User: A phenylalanine lies amid the strands of this site on Caballeronia's "protein required for attachment to host cells". How does the starting nanobody meet it?

Target: MTAITWVLAADSSRARIFETRGLTLDLQQVEDIRNPAVRAADSTDKDRESFARSVAAFLEESRLRHRFDRLRLAVESSFLDVLDEHLSSETRKLVYEKRSNDASSIDTQDARHARR

Nanobody: QVQLQESGGGLVQPGGSLRLSCAASGSIAGYIVMGWYRQAPGKQREQVATILGEDVTMYADSVKGRFTISRDNAKNTVYLQMNSLKPEDTAVYYCNAKRYEGVRVVDESWGQGTQVTVSS

This is the structural model for those sequences.
Amino acid sequence: MTAITWVLAADSSRARIFETRGLTLDLQQVEDIRNPAVRAADSTDKDRESFARSVAAFLEESRLRHRFDRLRLAVESSFLDVLDEHLSSETRKLVYEKRSNDASSIDTQDARHARR
Amino acid sequence: QVQLQESGGGLVQPGGSLRLSCAASGSIAGYIVMGWYRQAPGKQREQVATILGEDVTMYADSVKGRFTISRDNAKNTVYLQMNSLKPEDTAVYYCNAKRYEGVRVVDESWGQGTQVTVSS
């Protein structure tokens, strides 16, 4: 039986989803979701929260459609806090590891935290 | 397309350590998926370690707990720290980098490889 793992690489501007299958380490990007408000001159906390709700809704829809069995979060720290508020309890149960990082190519920072 | 050059291979005794480096000719920030592969004589090339972004890592079961992949975008370099080496780790090690536009790989680069030999 082959488990499907999704890795969410996200910040307030962009959410990319990578998928692994079986025992291979071959990551394939399967979704690329951009925050439509990122180009606005005065992007706000509401825009960030709205994007987090959209990402969480997409994950819940995908869970209901059985697109993944496990989820890893590679999400920028400040966005992770907002996203976590919107994840369904069922989606949270599939989270294997929550890890704050800056995986998007746009907002790469050396922001490693010592604690989770 | 970035050019990749591996270094750090060599001959080492079982139980020893090596650190491989993969230096890129330019910025690797846009190559969100990078990794290490290896190929032993007469065998298919296999994926050993993968890093997504700066710190989401995955490993083949045969190397978990012994190998660590890391990435330094400022130096345009990816590393593979190999500890507790075994004769079964003997292979040519290759660095790989992938760049995506949307969900499609638009650029994939391979290094030339560096030989690792674990022998008493």
């Amino acid at each position: 039986m082959t488990a499907i793992t999704w890795v969410l690489a996200a910040d307030s501007s962009r959410a990319r989803i990578f998928e692994t299958r079986g025992l291979t380490l071959d990551l394939q990007q399967v979704e690329d979701i951009r925050n439509p408000a990122v180009r606005a001159a005065d992007s706000t906390d509401k825009d960030r929260e709205s994007f987090a709700r959209s990402v969480a809704a997409f994950l819940e829809e995908s869970r209901l459609r059985h697109r993944f069995d496990r989820l890893r979060l590679a999400v920028e720290s400040s966005f992770l806090d907002v996203l976590d508020e919107h994840l369904s309890s069922e989606t949270r149960k599939l989270v294997y590891e929550k890890r704050s990082n800056d995986a998007s190519s746009i907002d790469t920072q050396d922001a490693r935290h010592a604690r989770r | 397309q970035v050019q990749l050059q591996e270094s750090g291979g060599g001959l080492v005794q079982p139980g020893g350590s090596l650190r491989l480096s993969c230096a890129a000719s330019g910025s690797i920030a846009g190559y969100i998926v990078m990794g290490w592969y290896r190929q032993a004589p007469g065998k298919q090339r296999e994926q050993v370690a993968t890093i997504l972004g700066e710190d989401v890592t995955m490993y083949a079961d045969s190397v978990k707990g012994r190998f660590t992949i890391s990435r330094d975008n400022a130096k345009n370099t990816v590393y593979l720290q190999m500890n507790s080496l075994k004769p079964e780790d003997t292979a040519v090690y290759y660095c790989n980098a992938k760049r995506y536009e949307g969900v499609r790989v638009v650029d994939e680069s391979w290094g030339q490889g560096t030989q690792v030999t674990v022998s008493s």

Reply: All structures and binding outcomes here are predictions from modelled interfaces, not measurements. Numbering is sequential along each chain, not by an antibody scheme.

That residue, target Phe18, meets the binder's Ile32 and Val33 in CDR1, Leu52 in CDR2 and Tyr100 in CDR3. Binder Gln47 and Thr50 hydrogen-bond to the backbone of a target loop at Leu25, and binder Lys98 forms a salt bridge with target Asp26.

User: What do G53L, M58L and Y59H in CDR2 do?

Reply: They are predicted to strengthen binding, giving the new working design. Leu53 reaches target Ala9, where glycine had no lasting contact. Leu58 keeps target Leu27 and trades Thr20 for Leu25, which position 59 still only grazes. The pose shifts, and binder Thr57 loses its backbone hydrogen bond to target Arg72. Added nonpolar packing may explain the gain.

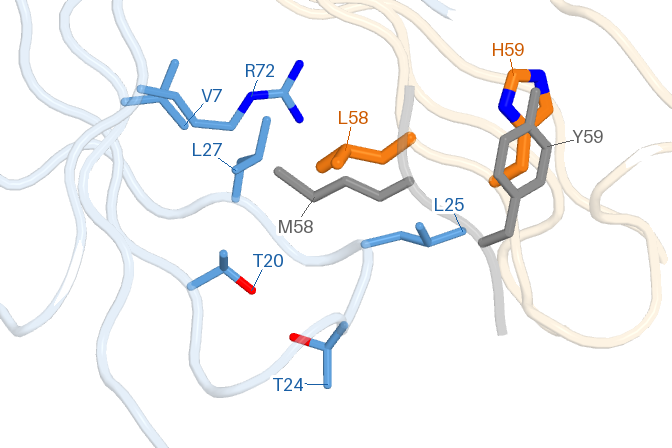
M58L and Y59H near target Thr20, Leu25 and Leu27, with old side chains gray, new ones orange and target residues blue. Dashes in these pictures mark polar contacts in a single prediction; the text follows the consensus of the predictions, so the two can differ.

User: And T50P, L52M and T57S, also in CDR2?

Reply: Computed binding goes down sharply, with no reliable pose. Thr50 bonded to target Leu25 and touched Leu27, Leu52 lay against target Val7 and Phe18, and Thr57 had no steady partner. Proline may distort this stretch.

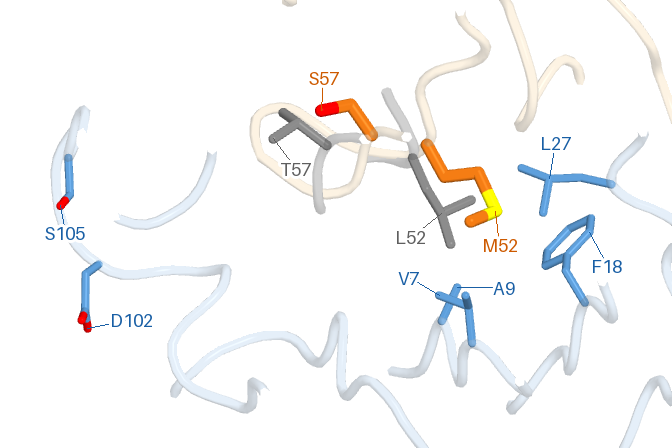
L52M and T57S with target Val7, Phe18 and Leu27.

User: What about I32L, T57V and E101K, one in each CDR?

Reply: This design is inferior by the score. Leu32 keeps isoleucine's contacts with target Arg16 and Phe18, Val57 gains packing and a backbone hydrogen bond with target Asp107, and binder position 101 stays unengaged. These contacts don't explain the decline.

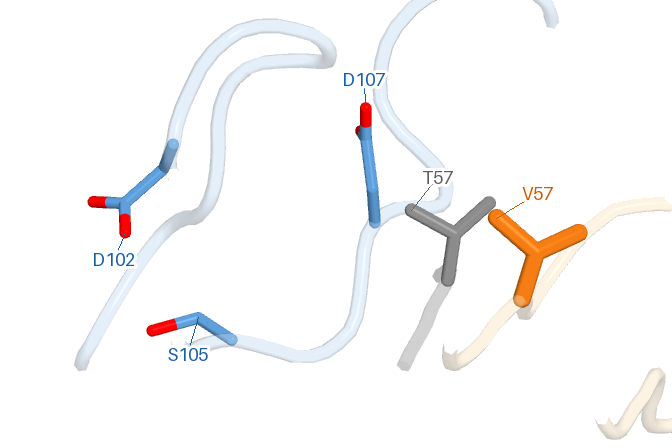
T57V near target Ser105 and Asp107.

User: V33A in CDR1, with G102L and V103T in CDR3?

Reply: They are predicted to weaken binding greatly, leaving the placement uncertain. Val33 touched target Phe18, Gly102 made backbone hydrogen bonds to target Gln29 and Asp32, and Val103 lay along target Gln29 to Glu31. Leucine may not fit where glycine approaches so closely.

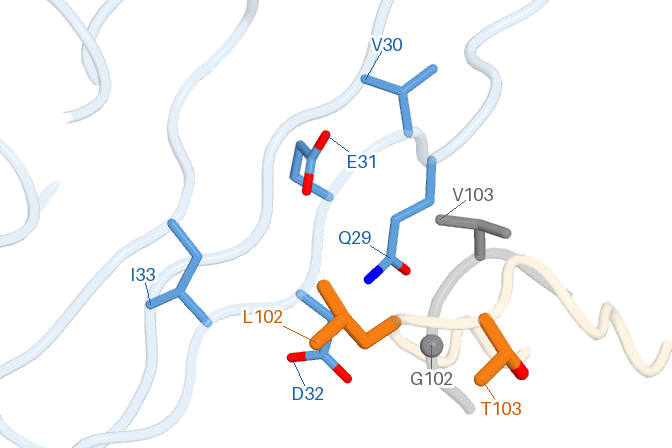
V103T and G102L, laid onto the earlier pose, beside target Gln29 to Ile33.

User: How do D55P, L58Q and Y100L fare?

Reply: Expect a much weaker binder, without a dependable pose. Asp55 only brushed target Ala74, but Leu58 covered target Leu25 and Leu27, and Tyr100 met target Phe18 and Gln29 while bonding to the Leu27 backbone. Losing that ring and putting an amide against the leucines could both hurt.

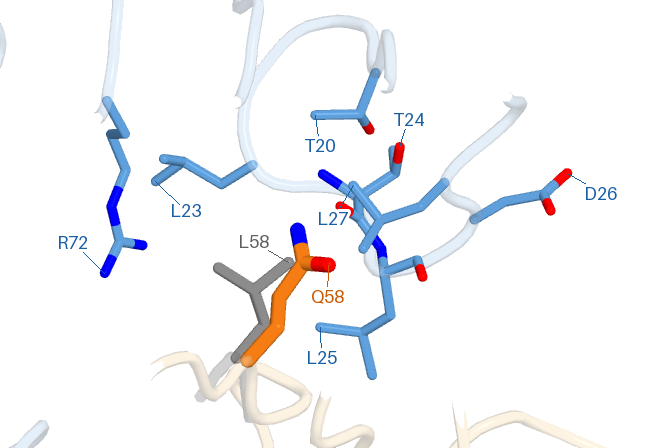
L58Q, laid onto the earlier pose, near target Leu25 and Leu27.

User: And I32L, H59R and Y100R?

Reply: The result is far inferior by the score, and no clear pose emerges. Ile32 rested on target Arg16 and Phe18, while His59 was peripheral. Arginine probably cannot reproduce Tyr100's aromatic fit against target Phe18, though that replacement isn't isolated.

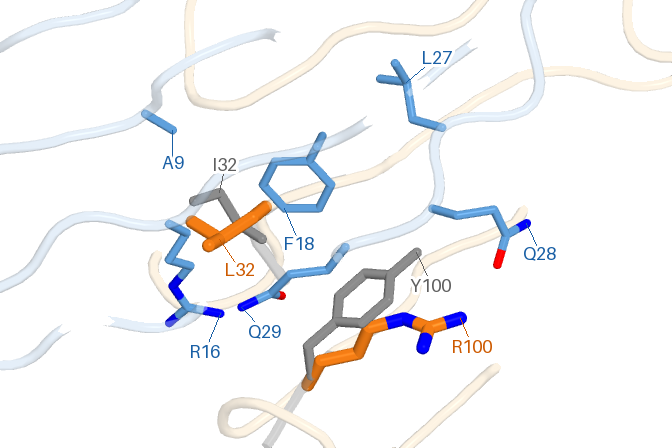
Y100R and I32L, laid onto the earlier pose, with target Arg16, Phe18 and Gln29.

User: What if H59R comes with G102V and V103A?

Reply: Computed binding falls steeply, and the new contacts are uncertain. Branched valine may disrupt Gly102's backbone bonds, while alanine at 103 offers less surface to target Gln29, Val30 and Glu31.

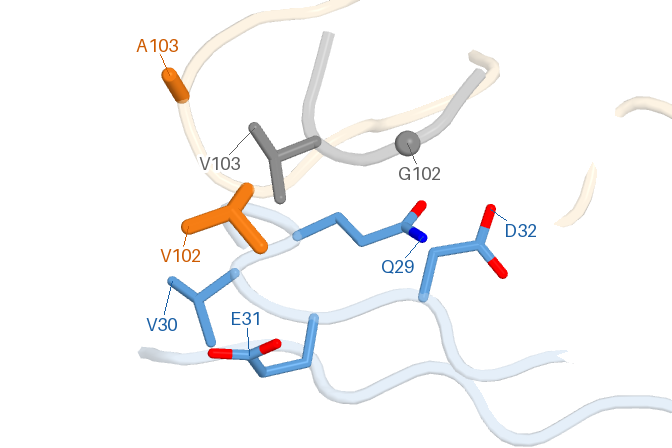
G102V and V103A, laid onto the earlier pose, beside target Gln29 to Asp32.

User: V56E, L58A and G102H?

Reply: This is expected to be a far weaker binder, with no settled placement. Glutamate brings charge where Val56 met nonpolar target Val7 and Ala74, alanine shortens the side chain facing target Leu25 and Leu27, and histidine adds bulk at Gly102. Any could contribute.

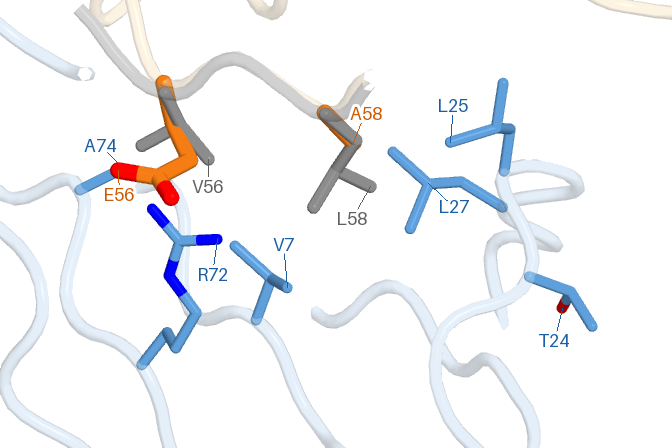
V56E and L58A, laid onto the earlier pose, with target Val7, Leu25, Leu27 and Ala74.

User: What does L52F do alone?

Reply: It is predicted to weaken binding severely, leaving no trustworthy pose. Leucine sat against target Val7 and Phe18. Phenylalanine is also hydrophobic, so size or shape is the likely problem.

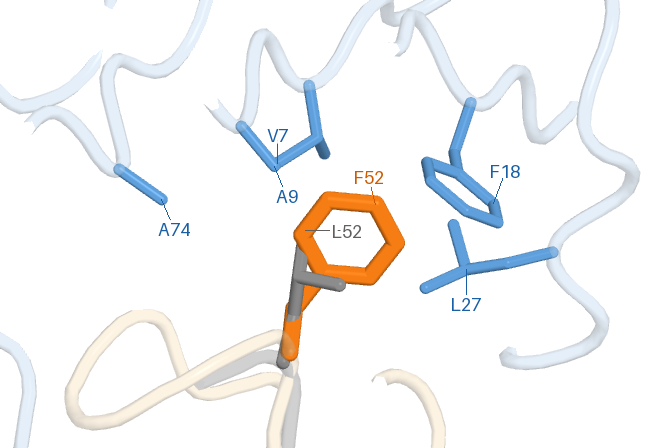
L52F among target Val7, Phe18 and Leu27.

User: How about I32W, L58Y and V103Q?

Reply: Computed binding goes down a long way, and the nanobody cannot be placed reliably. Ile32 met target Arg16 and Phe18, Leu58 covered target Leu25 and Leu27, and Val103 followed target Gln29 to Glu31. All three replacements are larger, so crowding is plausible.

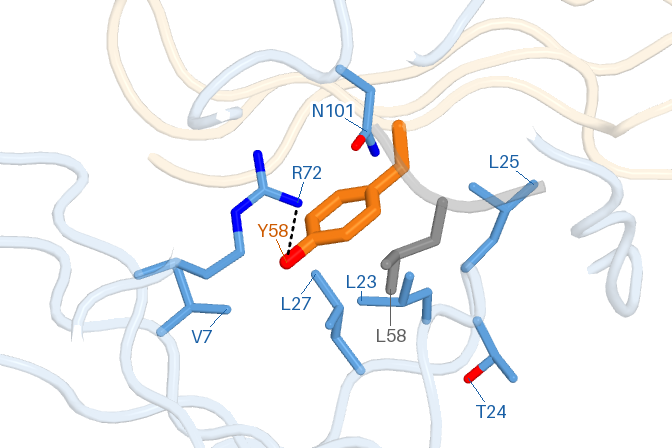
L58Y near target Leu25, Leu27 and Arg72.

User: And L52F with V33T and E54Q?

Reply: By the score, this is far inferior to the working design, and its pose is unresolved. Threonine adds polarity where Val33 met target Phe18, and binder Glu54 had no stable contact. L52F alone could account for the loss.

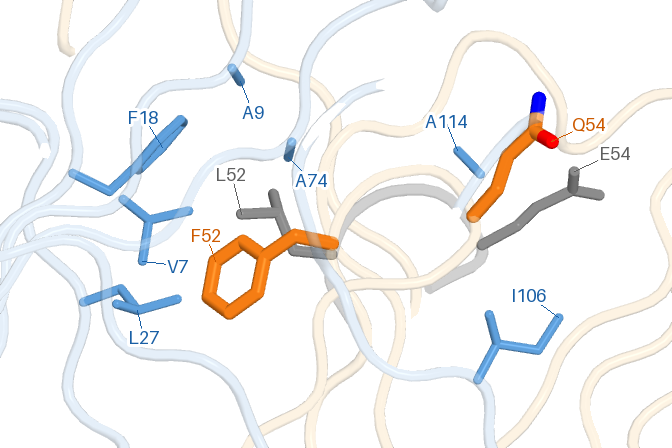
L52F and E54Q with target Val7, Phe18 and Leu27.

User: What about D55F by itself, in CDR2?

Reply: It is expected to make a much weaker binder, with no convincing pose. Aspartate only skimmed target Ala74, so lost contact hardly explains this. The loop may need a small polar residue here to hold its shape.

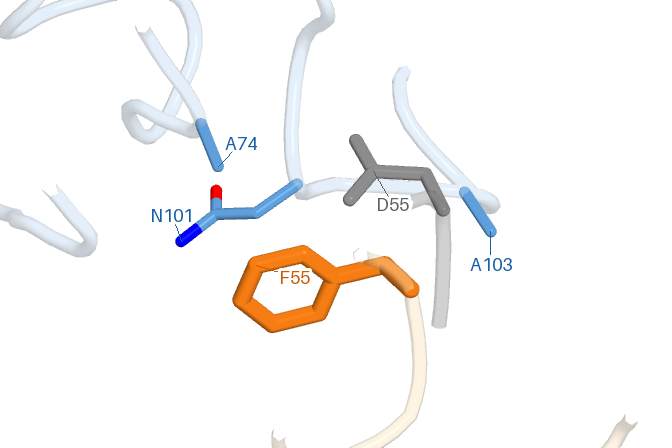
D55F near target Ala74, Asn101 and Ala103.

User: And G102L on its own?

Reply: Computed binding drops heavily, leaving the pose in doubt. Glycine's backbone bonded to target Gln29 and Asp32, and a side chain probably blocks that approach or strains the loop. This fits the earlier losses with leucine, valine and histidine here.

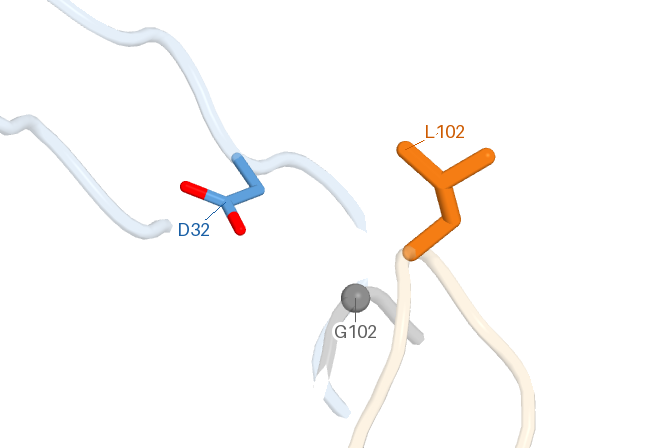
G102L beside target Asp32.

User: What do I32T, D55N and V103T do?

Reply: Together they are predicted to strengthen binding greatly, and this becomes the working design. Thr32 keeps target Phe18, leaves Arg16 and gains a hydrogen bond to Gln29. Asn55 grazes target Ser105 instead of Ala74, and Thr103's packing narrows to target Val30. As the pose shifts, binder Leu53 settles against target Arg16 and Phe18, while binder Tyr100 trades target Phe18 for Gln28. The new bond and repacking may both help, but no single replacement can be credited.

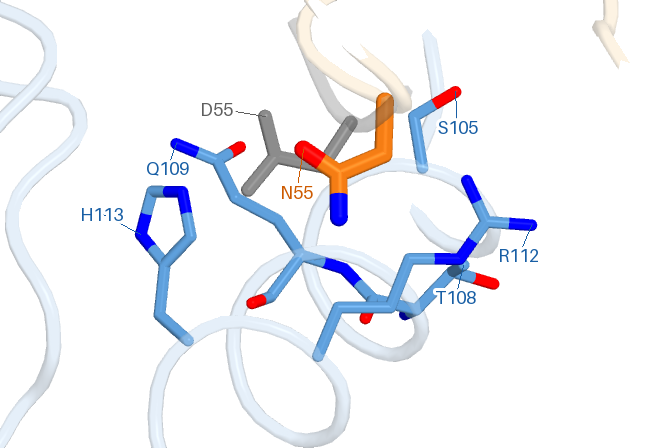
D55N, with the old binder laid onto the new pose, near target Ser105, Thr108 and Gln109.

User: How does E101D in CDR3 fare?

Reply: It is inferior by the score. Neither acid holds a lasting contact with the target, and binder Thr50 gains packing against target Leu27, so the contacts leave the loss unexplained.

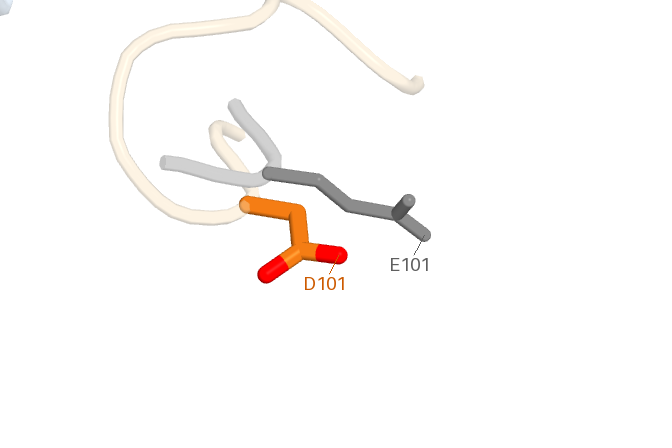
E101D, with no target residue close enough to draw.

User: And V105N, also in CDR3?

Reply: Computed binding goes up, making this the working design. Neither valine nor asparagine steadily touches the target, though binder Thr103 now reaches target Glu31. The effect is probably indirect, perhaps through the loop's shape.

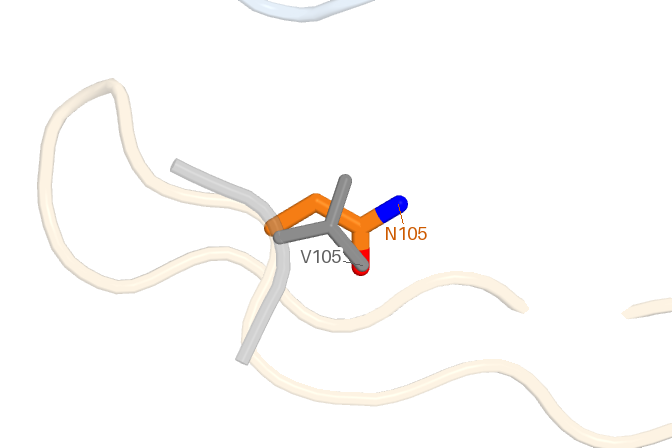
V105N, with no target residue close enough to draw.

User: Which design is best overall, and what does this target want?

Reply: The best carries I32T, G53L, D55N, M58L, Y59H, V103T and V105N. It is expected to be a far stronger binder than the start, and its interface is modelled with confidence.

Final design: QVQLQESGGGLVQPGGSLRLSCAASGSIAGYTVMGWYRQAPGKQREQVATILLENVTLHADSVKGRFTISRDNAKNTVYLQMNSLKPEDTAVYYCNAKRYEGTRNVDESWGQGTQVTVSS

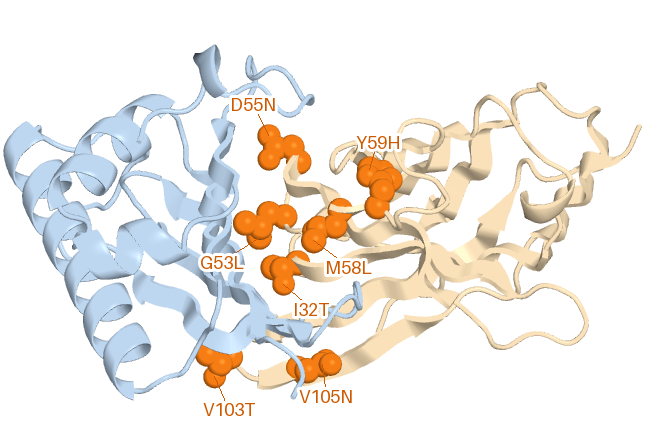
The final complex, with the target pale blue, the binder pale orange and side chains that differ from the start as orange spheres.

The predictions favor moderately sized aliphatic side chains over the target's nonpolar patch: binder Val33, Leu52 and Leu53 around target Phe18, Val56 on target Ala74, and Leu58 on target Leu25 and Leu27.

They also favor polar anchors around it. Binder Gln47 and Thr50 bond to the target loop's backbone, Lys98 pairs with target Asp26, and Thr57's backbone bonds to target Arg72. Binder Thr32, Tyr100 and Gly102 all hydrogen-bond to target Gln29, with Thr103 lying against target Val30 and Glu31.

The clearest replacements to avoid are phenylalanine at binder positions 52 or 55 and leucine at 102, followed by aspartate at 101. Designs that replace Tyr100, or put glutamine, alanine or tyrosine at 58, also fare poorly, though always alongside other changes.